# Reading an antibody interface on a plasmid stabilization protein

The target is a plasmid stabilization protein from *Novosphingobium*, possibly one domain of a longer chain. Proteins of this name are associated with helping bacteria keep their plasmids.

Target sequence: MTFRIERADAARDDLLQIWETIAVEDEATADRQVQRIAEAMTVLADHPRIGPSRDDLRLGLRAFLRTPYLIFYDVDDDSRVVRIVRVIDARRDLEAEFGS

The binder is an antibody Fv, with one heavy and one light variable domain. Numbering runs sequentially along each chain.

Starting design, the first incumbent: VH: EVQLVESGGGLVKPGGSLRLSCAASGYTFTRYDIHWVRQAPGKGLEWIGYITPYDGETHYNEKFKTRFTISVDKAKNSAYLQMNSLRAEDTAVYYCTRGISLSTLIDYWGQGTLVTVSS VL: DIQMTQSPSSLSASVGDRVTITCRASEDVFGNLAWYQQKPGKVPKLLIYDADELETGVPSRFSGTGSGTDYTLTISSLQPEDVATYFCQQYLRVPATFGQGTKLEIK

The two are predicted to dock like this:
């Protein structure tokens, strides 16, 4: 049974920032990267626990890589929701990014 | 330019120990993970484990977990592989590699250092 | 552990040929698959990540496809400098695991 995807405000801001950053050089590339991330989210809807647990960063957190981006999410079984918390470039200092 | 330079390989007798070093440069050391991978002569690649330099978290292939230890010195931009209780089958080229954080995807490989375990 | 099986173990082809190398995972890796090239006497180099994305600087004659458990590396027109051993790697689960390698030679 497929879970529903919800995006936190911070994740929507992350996606917009990703698109804007790439689009300065090439809007088609920006569109493709955002589409790749969205496609990865549909994988999470079908397989909510595929991403390894990242309780070391935040209790209940999971991460799924779609290179170079880490999709951070949690799973609510009661409501059957995969909540996308953040989408972060994996080449950044993750504690600095996750502290907020 | 990314560089990963291994050192410390050589000849060691069975049962011995050896410490390999990896000096990293050309990128922000704490933003990527360091993996050790080995390749026995004429054979394929075998993943040993990785360390996250930021916080020192390690993850190991279970095969090596009791004998091999990965560590990092952030001040020196360096990683280490401590190998104990070495056996002939540990003879290989040992690669220091750079990985995308929080995954096992490897994007850069060092030149490797040869470890020969022989009586 | 997720086991990766490559085929063929070796092959010989002519300059200009289309070459395909396959990699099968023992379970779905959800596109978390990389291809590496190791030229004789050299270290491995990342060619393709996420099953079908070319690493920067890799010639466009290289491509990757696949999903689920079955993945393919293709060289559309073989060049002399493509002589190498090719490895696939899954990066979905610890431990990372590699295929046995495919040695590619020019006839």
């Amino acid at each position: 049974m497929t879970f529903r995807i919800e995006r936190a405000d911070a994740a929507r801001d992350d996606l917009l920032q990703i698109w804007e950053t790439i689009a300065v050089e090439d809007e088609a590339t920006a569109d493709r990267q955002v589409q790749r991330i969205a496609e990865a989210m549909t994988v999470l809807a079908d397989h909510p626990r595929i991403g390894p647990s990242r309780d070391d960063l935040r209790l209940g957190l999971r991460a799924f890589l779609r290179t170079p981006y880490l999709i951070f999410y949690d799973v609510d079984d009661d409501s059957r929701v995969v909540r996308i918390v953040r989408v972060i470039d994996a080449r950044r200092d993750l504690e600095a990014e996750f502290g907020s | 330019e990314v560089q990963l330079v291994e050192s410390g390989g050589g000849l060691v007798k069975p049962g011995g120990s050896l410490r390999l070093s990896c000096a990293a440069s050309g990128y922000t050391f704490t933003r990527y993970d360091i993996h050790w991978v080995r390749q026995a002569p004429g054979k394929g690649l075998e993943w040993i484990g990785y360390i996250t330099p930021y916080d020192g978290e390690t993850h190991y292939n279970e095969k090596f977990k009791t004998r091999f230890t990965i560590s990092v010195d952030k001040a020196k931009n360096s990683a280490y592989l401590q190998m104990n209780s070495l056996r002939a089958e540990d003879t290989a080229v040992y690669y220091c590699t750079r990985g995308i954080s929080l995954s096992t995807l490897i994007d850069y490989w060092g030149q490797g250092t040869l470890v020969t375990v022989s009586s | 552990d997720i086991q990766m099986t490559q085929s063929p173990s070796s092959l010989s082809a002519s300059v200009g040929d289309r070459v395909t190398i396959t990699c099968r995972a023992s379970e779905d890796v959800f596109g978390n698959l990389a291809w590496y090239q190791q030229k004789p006497g050299k270290v491995p180099k990342l060619l393709i990540y996420d099953a079908d994305e070319l690493e920067t600087g890799v010639p466009s004659r290289f491509s990757g496809t696949g999903s689920g458990t079955d993945y393919t590396l293709t060289i559309s027109s073989l060049q002399p400098e493509d002589v190498a051993t090719y490895f696939c790697q899954q990066y979905l689960r610890v431990p990372a695991t590699f295929g046995q390698g495919t040695k590619l030679e020019i006839k």

The site mixes grease and charge. Target L65, L70, F72 and L94 offer hydrophobic surface, while R36, R54, R66, R91 and R92 bring positive charge. D56 and E95 add acidic spots. At the start, heavy L102 sits on R54, L70, F72 and L94, and light D50 and E53 pair with arginines.

Structures and effects alike are computed, not measured: each verdict rests on how a structure prediction model scores the interface.

## 1. Heavy R31H with S101Q

What happens when CDR-H1 R31 becomes histidine and CDR-H3 S101 becomes glutamine?

Prediction: the pair is computed to be favorable, and this variant becomes the incumbent. R31 packs against target R91 and R92; H31 keeps both, adds D93 and hydrogen-bonds to the R91 backbone. S101 makes little contact, whereas Q101 hydrogen-bonds to the backbone of A90 and R92 and packs on L94. Less positive charge near the arginines may help, but the two mutations are not separated.

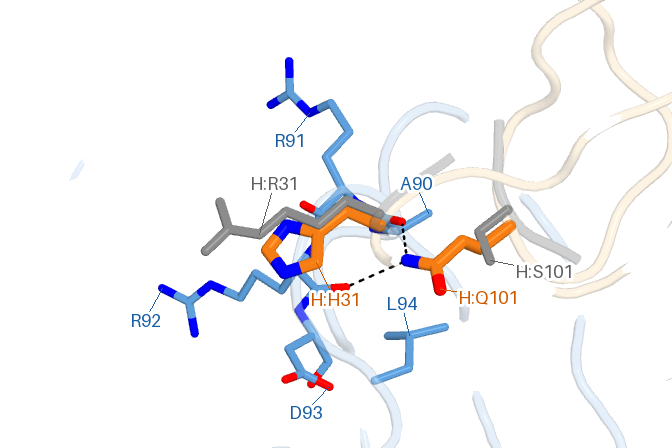
Heavy R31H and S101Q near target A90, R91, R92, D93 and L94, with old side chains gray, new ones orange and target residues blue. Dashes in these pictures mark polar contacts in a single prediction; the text counts only contacts that most of the models share.

## 2. Heavy L102F

Can an aromatic ring replace leucine at L102, in CDR-H3?

Prediction: this mutation is computed to be unfavorable, so the incumbent stays. F102 keeps the contacts with target R54, L70, F72 and L94 and even adds L57. Elsewhere, light D50 no longer packs on R66. More contact is not a better score here; perhaps the bulkier ring fits less comfortably.

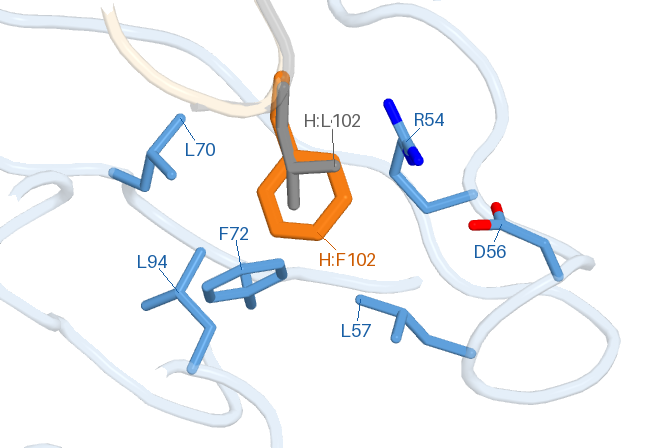
Heavy L102F beside target R54, D56, L57, L70, F72 and L94.

## 3. Heavy Q101F with L102R

What if neighboring CDR-H3 residues become phenylalanine at 101 and arginine at 102?

Prediction: the double variant is computed to be strongly unfavorable, and the incumbent is kept. It puts at risk Q101's backbone hydrogen bonds to target A90 and R92, and L102's hydrophobic packing. Neither new side chain is placed reliably. A positive charge at 102 would face both grease and target R54, a plausible problem, though the mutations' shares are unknown.

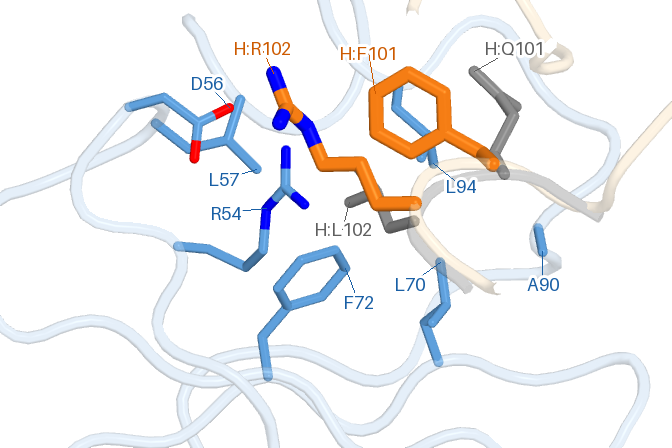
Heavy Q101F and L102R laid onto the earlier design's pose, near target R54, D56, L57, L70, F72, A90 and L94.

## 4. Light Y91Q

Does light Y91, in CDR-L3, need its aromatic ring?

Prediction: the change to glutamine is computed to be strongly unfavorable, and the incumbent remains. Y91 packs on target L65; Q91 only grazes T67. Heavy S103 moves onto L65, but heavy Q101 loses its hydrogen bonds to the A90 and R92 backbone, and light R93 loses its own to the I50 backbone. A polar side chain is probably a poor substitute for an aromatic one against leucine.

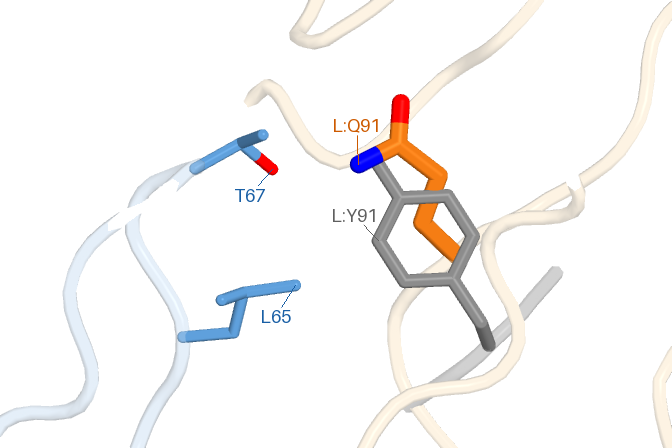
Light Y91Q with target L65 and T67.

## 5. Light D50W

Can a large aromatic residue take over from the small acid D50, in CDR-L2?

Prediction: this mutation is computed to be strongly unfavorable, leaving the incumbent in place. D50 forms a salt bridge with target R66 and hydrogen-bonds to both the backbone and side chain of T67. The model finds no dependable position for W50. Tryptophan is far bulkier and lacks the negative charge, which likely matters beside arginine.

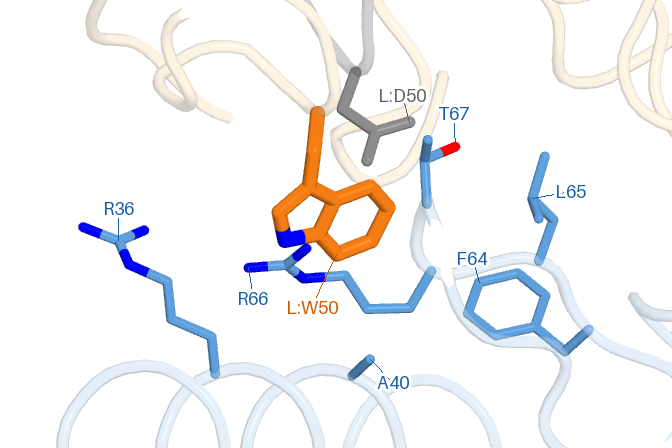
Light D50W among target R36, A40, F64, L65, R66 and T67.

## 6. Heavy H31R with Q101W

What follows if H31 returns to the starting arginine while Q101 becomes tryptophan?

Prediction: together these are computed to be strongly unfavorable; the incumbent stands. H31 and Q101 both hydrogen-bond to target backbone, at R91 and at A90 and R92 respectively. Neither replacement has a trustworthy pose. Extra positive charge near R91 and a bulky ring at 101 are both possible causes, and the variant cannot tell them apart.

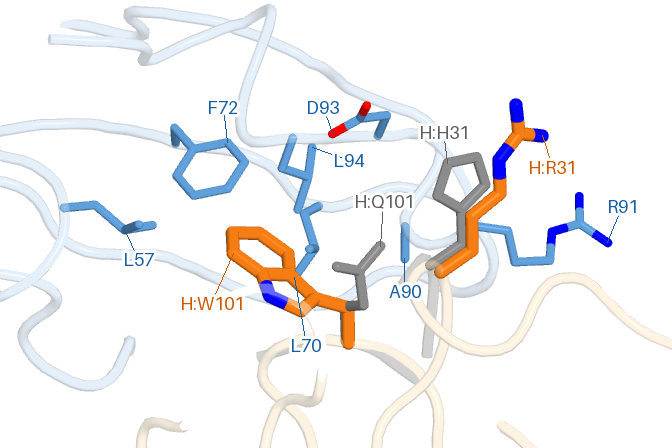
Heavy H31R and Q101W near target L57, L70, F72, A90, R91, D93 and L94.

## 7. Heavy Y54F with L102P

How does the interface respond to Y54F in CDR-H2 combined with L102P in CDR-H3?

Prediction: the pair is computed to be strongly unfavorable, and the incumbent carries on. Y54 makes only slight contact with target E95, while L102 covers R54, L70, F72 and L94. The new residues are modelled without confidence. Proline is smaller than leucine and restricts the backbone, a possible reason, but Y54F is not tested alone.

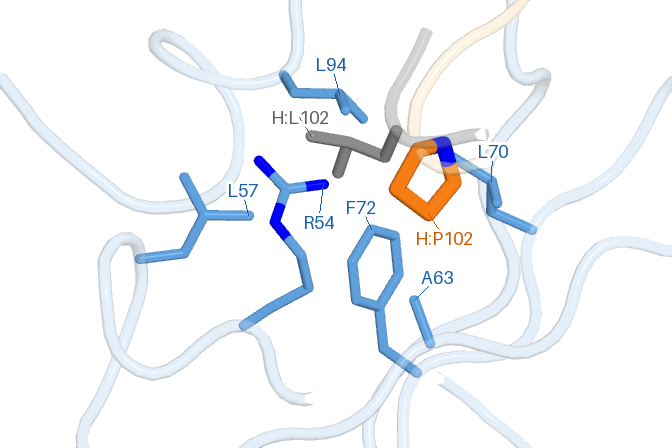
Heavy L102P close to target R54, L57, A63, L70, F72 and L94.

## 8. Heavy L102Y with light D50V

Can tyrosine serve at heavy 102 while light D50 becomes valine?

Prediction: the combination is computed to be strongly unfavorable, with no change of incumbent. L102 supplies packing in the target's greasy patch; D50 supplies a salt bridge to R66 and hydrogen bonds to T67. Valine can form neither of those polar links through its side chain. The replacements' poses are uncertain, and blame cannot be divided.

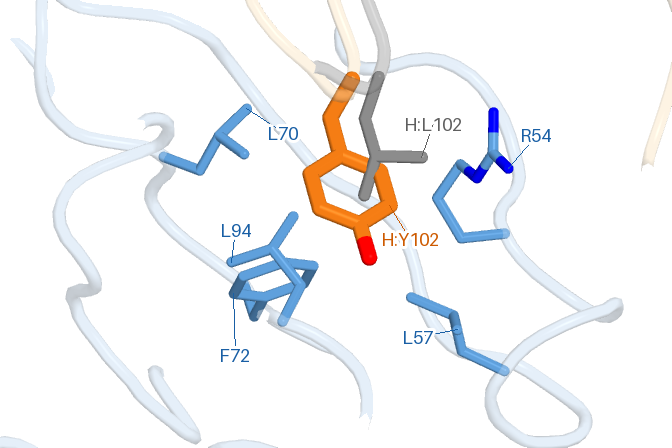
Heavy L102Y laid onto the earlier design's pose, near target R54, L57, L70, F72 and L94.

## 9. Heavy L102E with light F30Y

What if L102 turns acidic and light F30, in CDR-L1, gains a hydroxyl?

Prediction: this variant is computed to be strongly unfavorable, so the incumbent holds. L102 touches L70, F72 and L94 as well as R54, and F30 packs on target V43, H47, I50 and F64. No firm pose emerges for either new residue. A charged glutamate probably suits the leucines and phenylalanine badly, even with R54 nearby; the effect of F30Y remains unresolved.

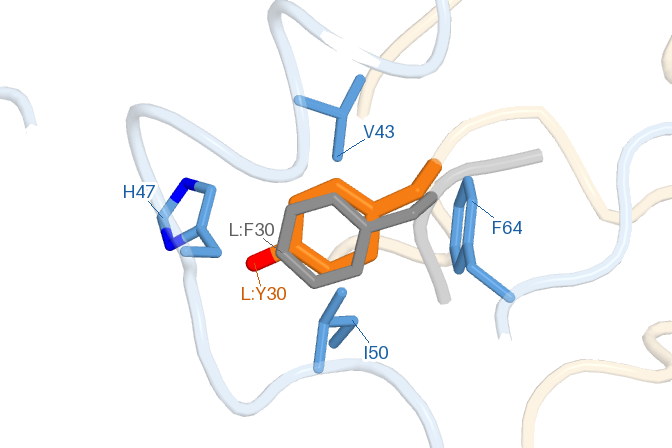
Light F30Y beside target V43, H47, I50 and F64.

## 10. Heavy Y54R with L105P

Can Y54 become arginine while L105, in CDR-H3, becomes proline?

Prediction: the two together are computed to be strongly unfavorable, and the incumbent is retained. Y54 has a faint contact with target E95, to which arginine's charge is complementary. L105 packs on L65 and T67, and proline offers a smaller, more rigid replacement. Neither substitute is confidently positioned, so the cause stays open.

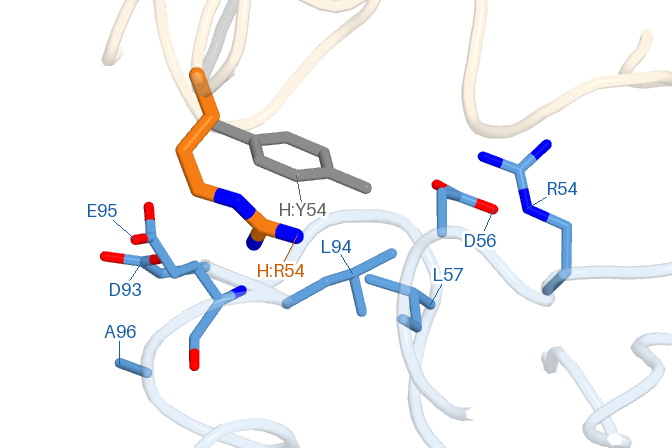
Heavy Y54R laid onto the earlier design's pose, near target R54, D56, L57, D93, L94, E95 and A96.

## 11. Heavy E57N

Does E57, in CDR-H2, benefit from losing its charge?

Prediction: asparagine here is computed to be favorable and gives a new incumbent. E57 lies near target D56, acid facing acid. N57 shows no steady contact in this model, and light D50 loses its packing on R66. Relief from like-charge repulsion is the likely gain.

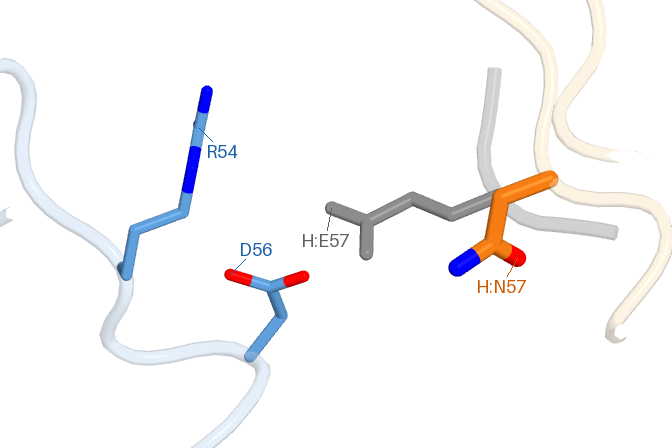
Heavy E57N with target R54 and D56.

## 12. Heavy Y54W

What does a larger aromatic side chain do at position 54?

Prediction: tryptophan is computed to be favorable, and the variant becomes the incumbent. Y54 packs on target E95 alone; W54 also reaches L57, L94 and F98. Heavy H31 gives up its packing on R91. The broader hydrophobic surface plausibly outweighs that loss.

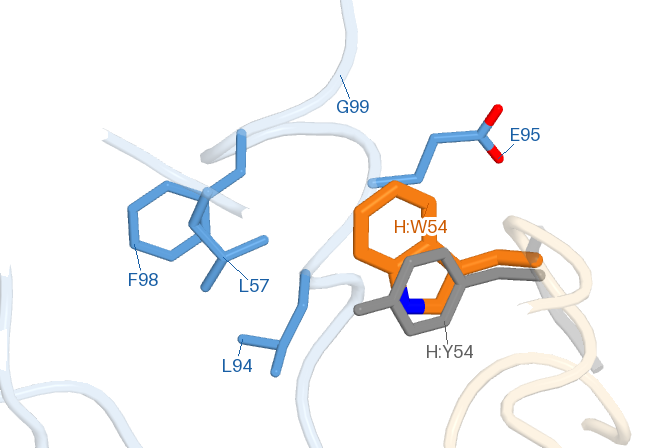
Heavy Y54W near target L57, L94, E95, F98 and G99.

## 13. Heavy I100L

Is the shape of the aliphatic residue at I100, in CDR-H3, important?

Prediction: leucine is computed to be neutral, neither favorable nor unfavorable, and the incumbent stays. Contact shifts from target L65 to P68 and A90, while heavy Q101 loses packing on A90. Similar size and polarity may explain the balance.

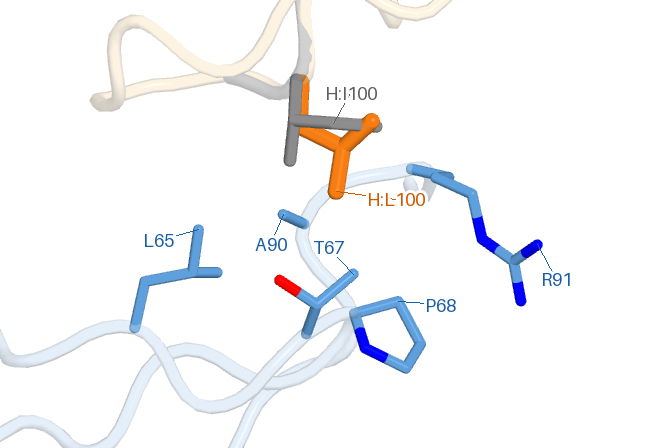
Heavy I100L around target L65, T67, P68, A90 and R91.

## 14. Heavy Y32R

Can CDR-H1 Y32 be exchanged for arginine?

Prediction: the mutation is computed to be about neutral, so the incumbent is not replaced. Both residues pack on target R91, but R32 brings like charge close to it. The backbone of heavy L102 gains a hydrogen bond to R54, which may offset that cost.

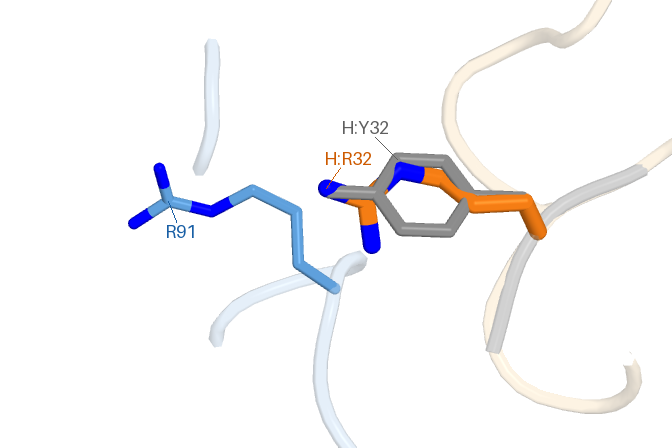
Heavy Y32R beside target R91.

## 15. Heavy Y50Q with light G31L

What comes of Y50Q in CDR-H2 together with G31L in CDR-L1?

Prediction: the pair is computed to be favorable, and this variant takes over as the incumbent. Y50 only brushes target R54, and Q50 has no steady contact; light residue 31 has none before or after. Heavy Q101 also loses packing on A90. These contacts do not explain the gain, nor show which mutation provides it.

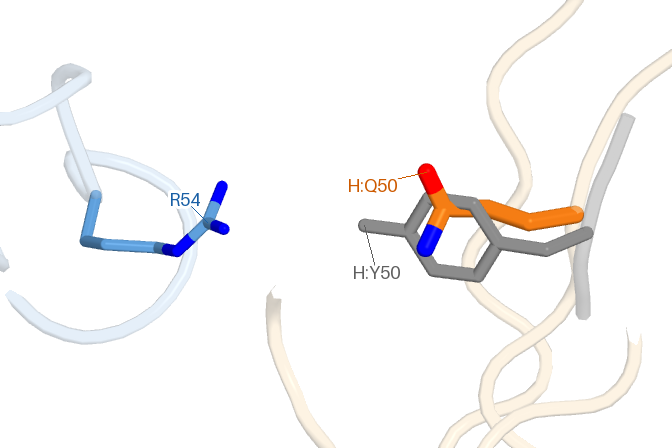
Heavy Y50Q near target R54.

## 16. Heavy W54R

Would arginine at 54 do better opposite acidic E95?

Prediction: replacing W54 is computed to be unfavorable, and the incumbent is unchanged. R54 on the heavy chain still packs on target E95 but loses L57 and L94. Heavy N57 also drops a hydrogen bond to D56. New packing by heavy I100 on L65 and light L92 on I50 does not compensate. Lost hydrophobic contact seems to outweigh the complementary charge.

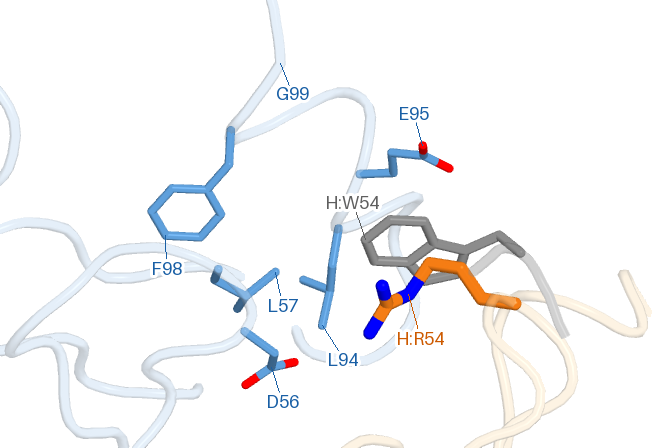
Heavy W54R among target D56, L57, L94, E95, F98 and G99.

## 17. Heavy H31M with L102V

Can methionine at H31 and the shorter valine at L102 preserve the interface?

Prediction: together they are computed to be strongly unfavorable, and the incumbent stays. M31 keeps packing on target R92 and D93 but loses R91, including the backbone hydrogen bond. V102 retains R54 and L70 but misses F72 and L94. Valine's smaller size fits that lost reach, though the two effects are not isolated.

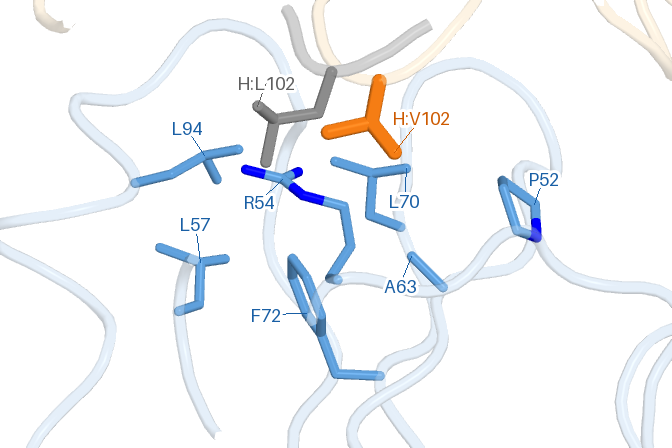
Heavy L102V near target P52, R54, L57, A63, L70, F72 and L94.

## What this target wants from a binder

The overall best is the variant from section 15, computed to be far more favorable than the start. It carries heavy R31H, Y50Q, Y54W, E57N and S101Q, plus light G31L.

Final design: VH: EVQLVESGGGLVKPGGSLRLSCAASGYTFTHYDIHWVRQAPGKGLEWIGQITPWDGNTHYNEKFKTRFTISVDKAKNSAYLQMNSLRAEDTAVYYCTRGIQLSTLIDYWGQGTLVTVSS VL: DIQMTQSPSSLSASVGDRVTITCRASEDVFLNLAWYQQKPGKVPKLLIYDADELETGVPSRFSGTGSGTDYTLTISSLQPEDVATYFCQQYLRVPATFGQGTKLEIK

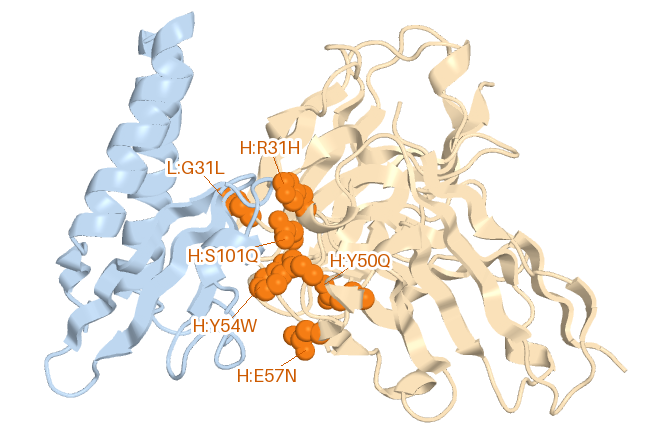
The whole final complex, target pale blue and binder pale orange, with side chains that differ from the start as orange spheres.

The predictions favor leucine at heavy 102, against target L70, F72 and L94. Phenylalanine alone is unfavorable there; arginine, proline, tyrosine, glutamate and valine all appear in poor variants, but always with a second mutation. At heavy 54, a broad aromatic tryptophan is preferred over both tyrosine and arginine. At light 91, tyrosine suits L65 better than glutamine does.

Polar positions need equal care. Light D50 is best kept small and acidic beside T67 and the nearby arginines, since tryptophan alone is strongly unfavorable. Heavy 57 favors neutral asparagine over glutamate near D56. Histidine at heavy 31 and glutamine at heavy 101 look useful for reaching the backbone around A90 to R92, though they are only tested in combinations.

Heavy 32 and 100 tolerate the single changes tried. What the predictions advise against is acid facing D56, loss of the aromatic ring at light 91, and trading tryptophan's hydrophobic reach at heavy 54 for charge.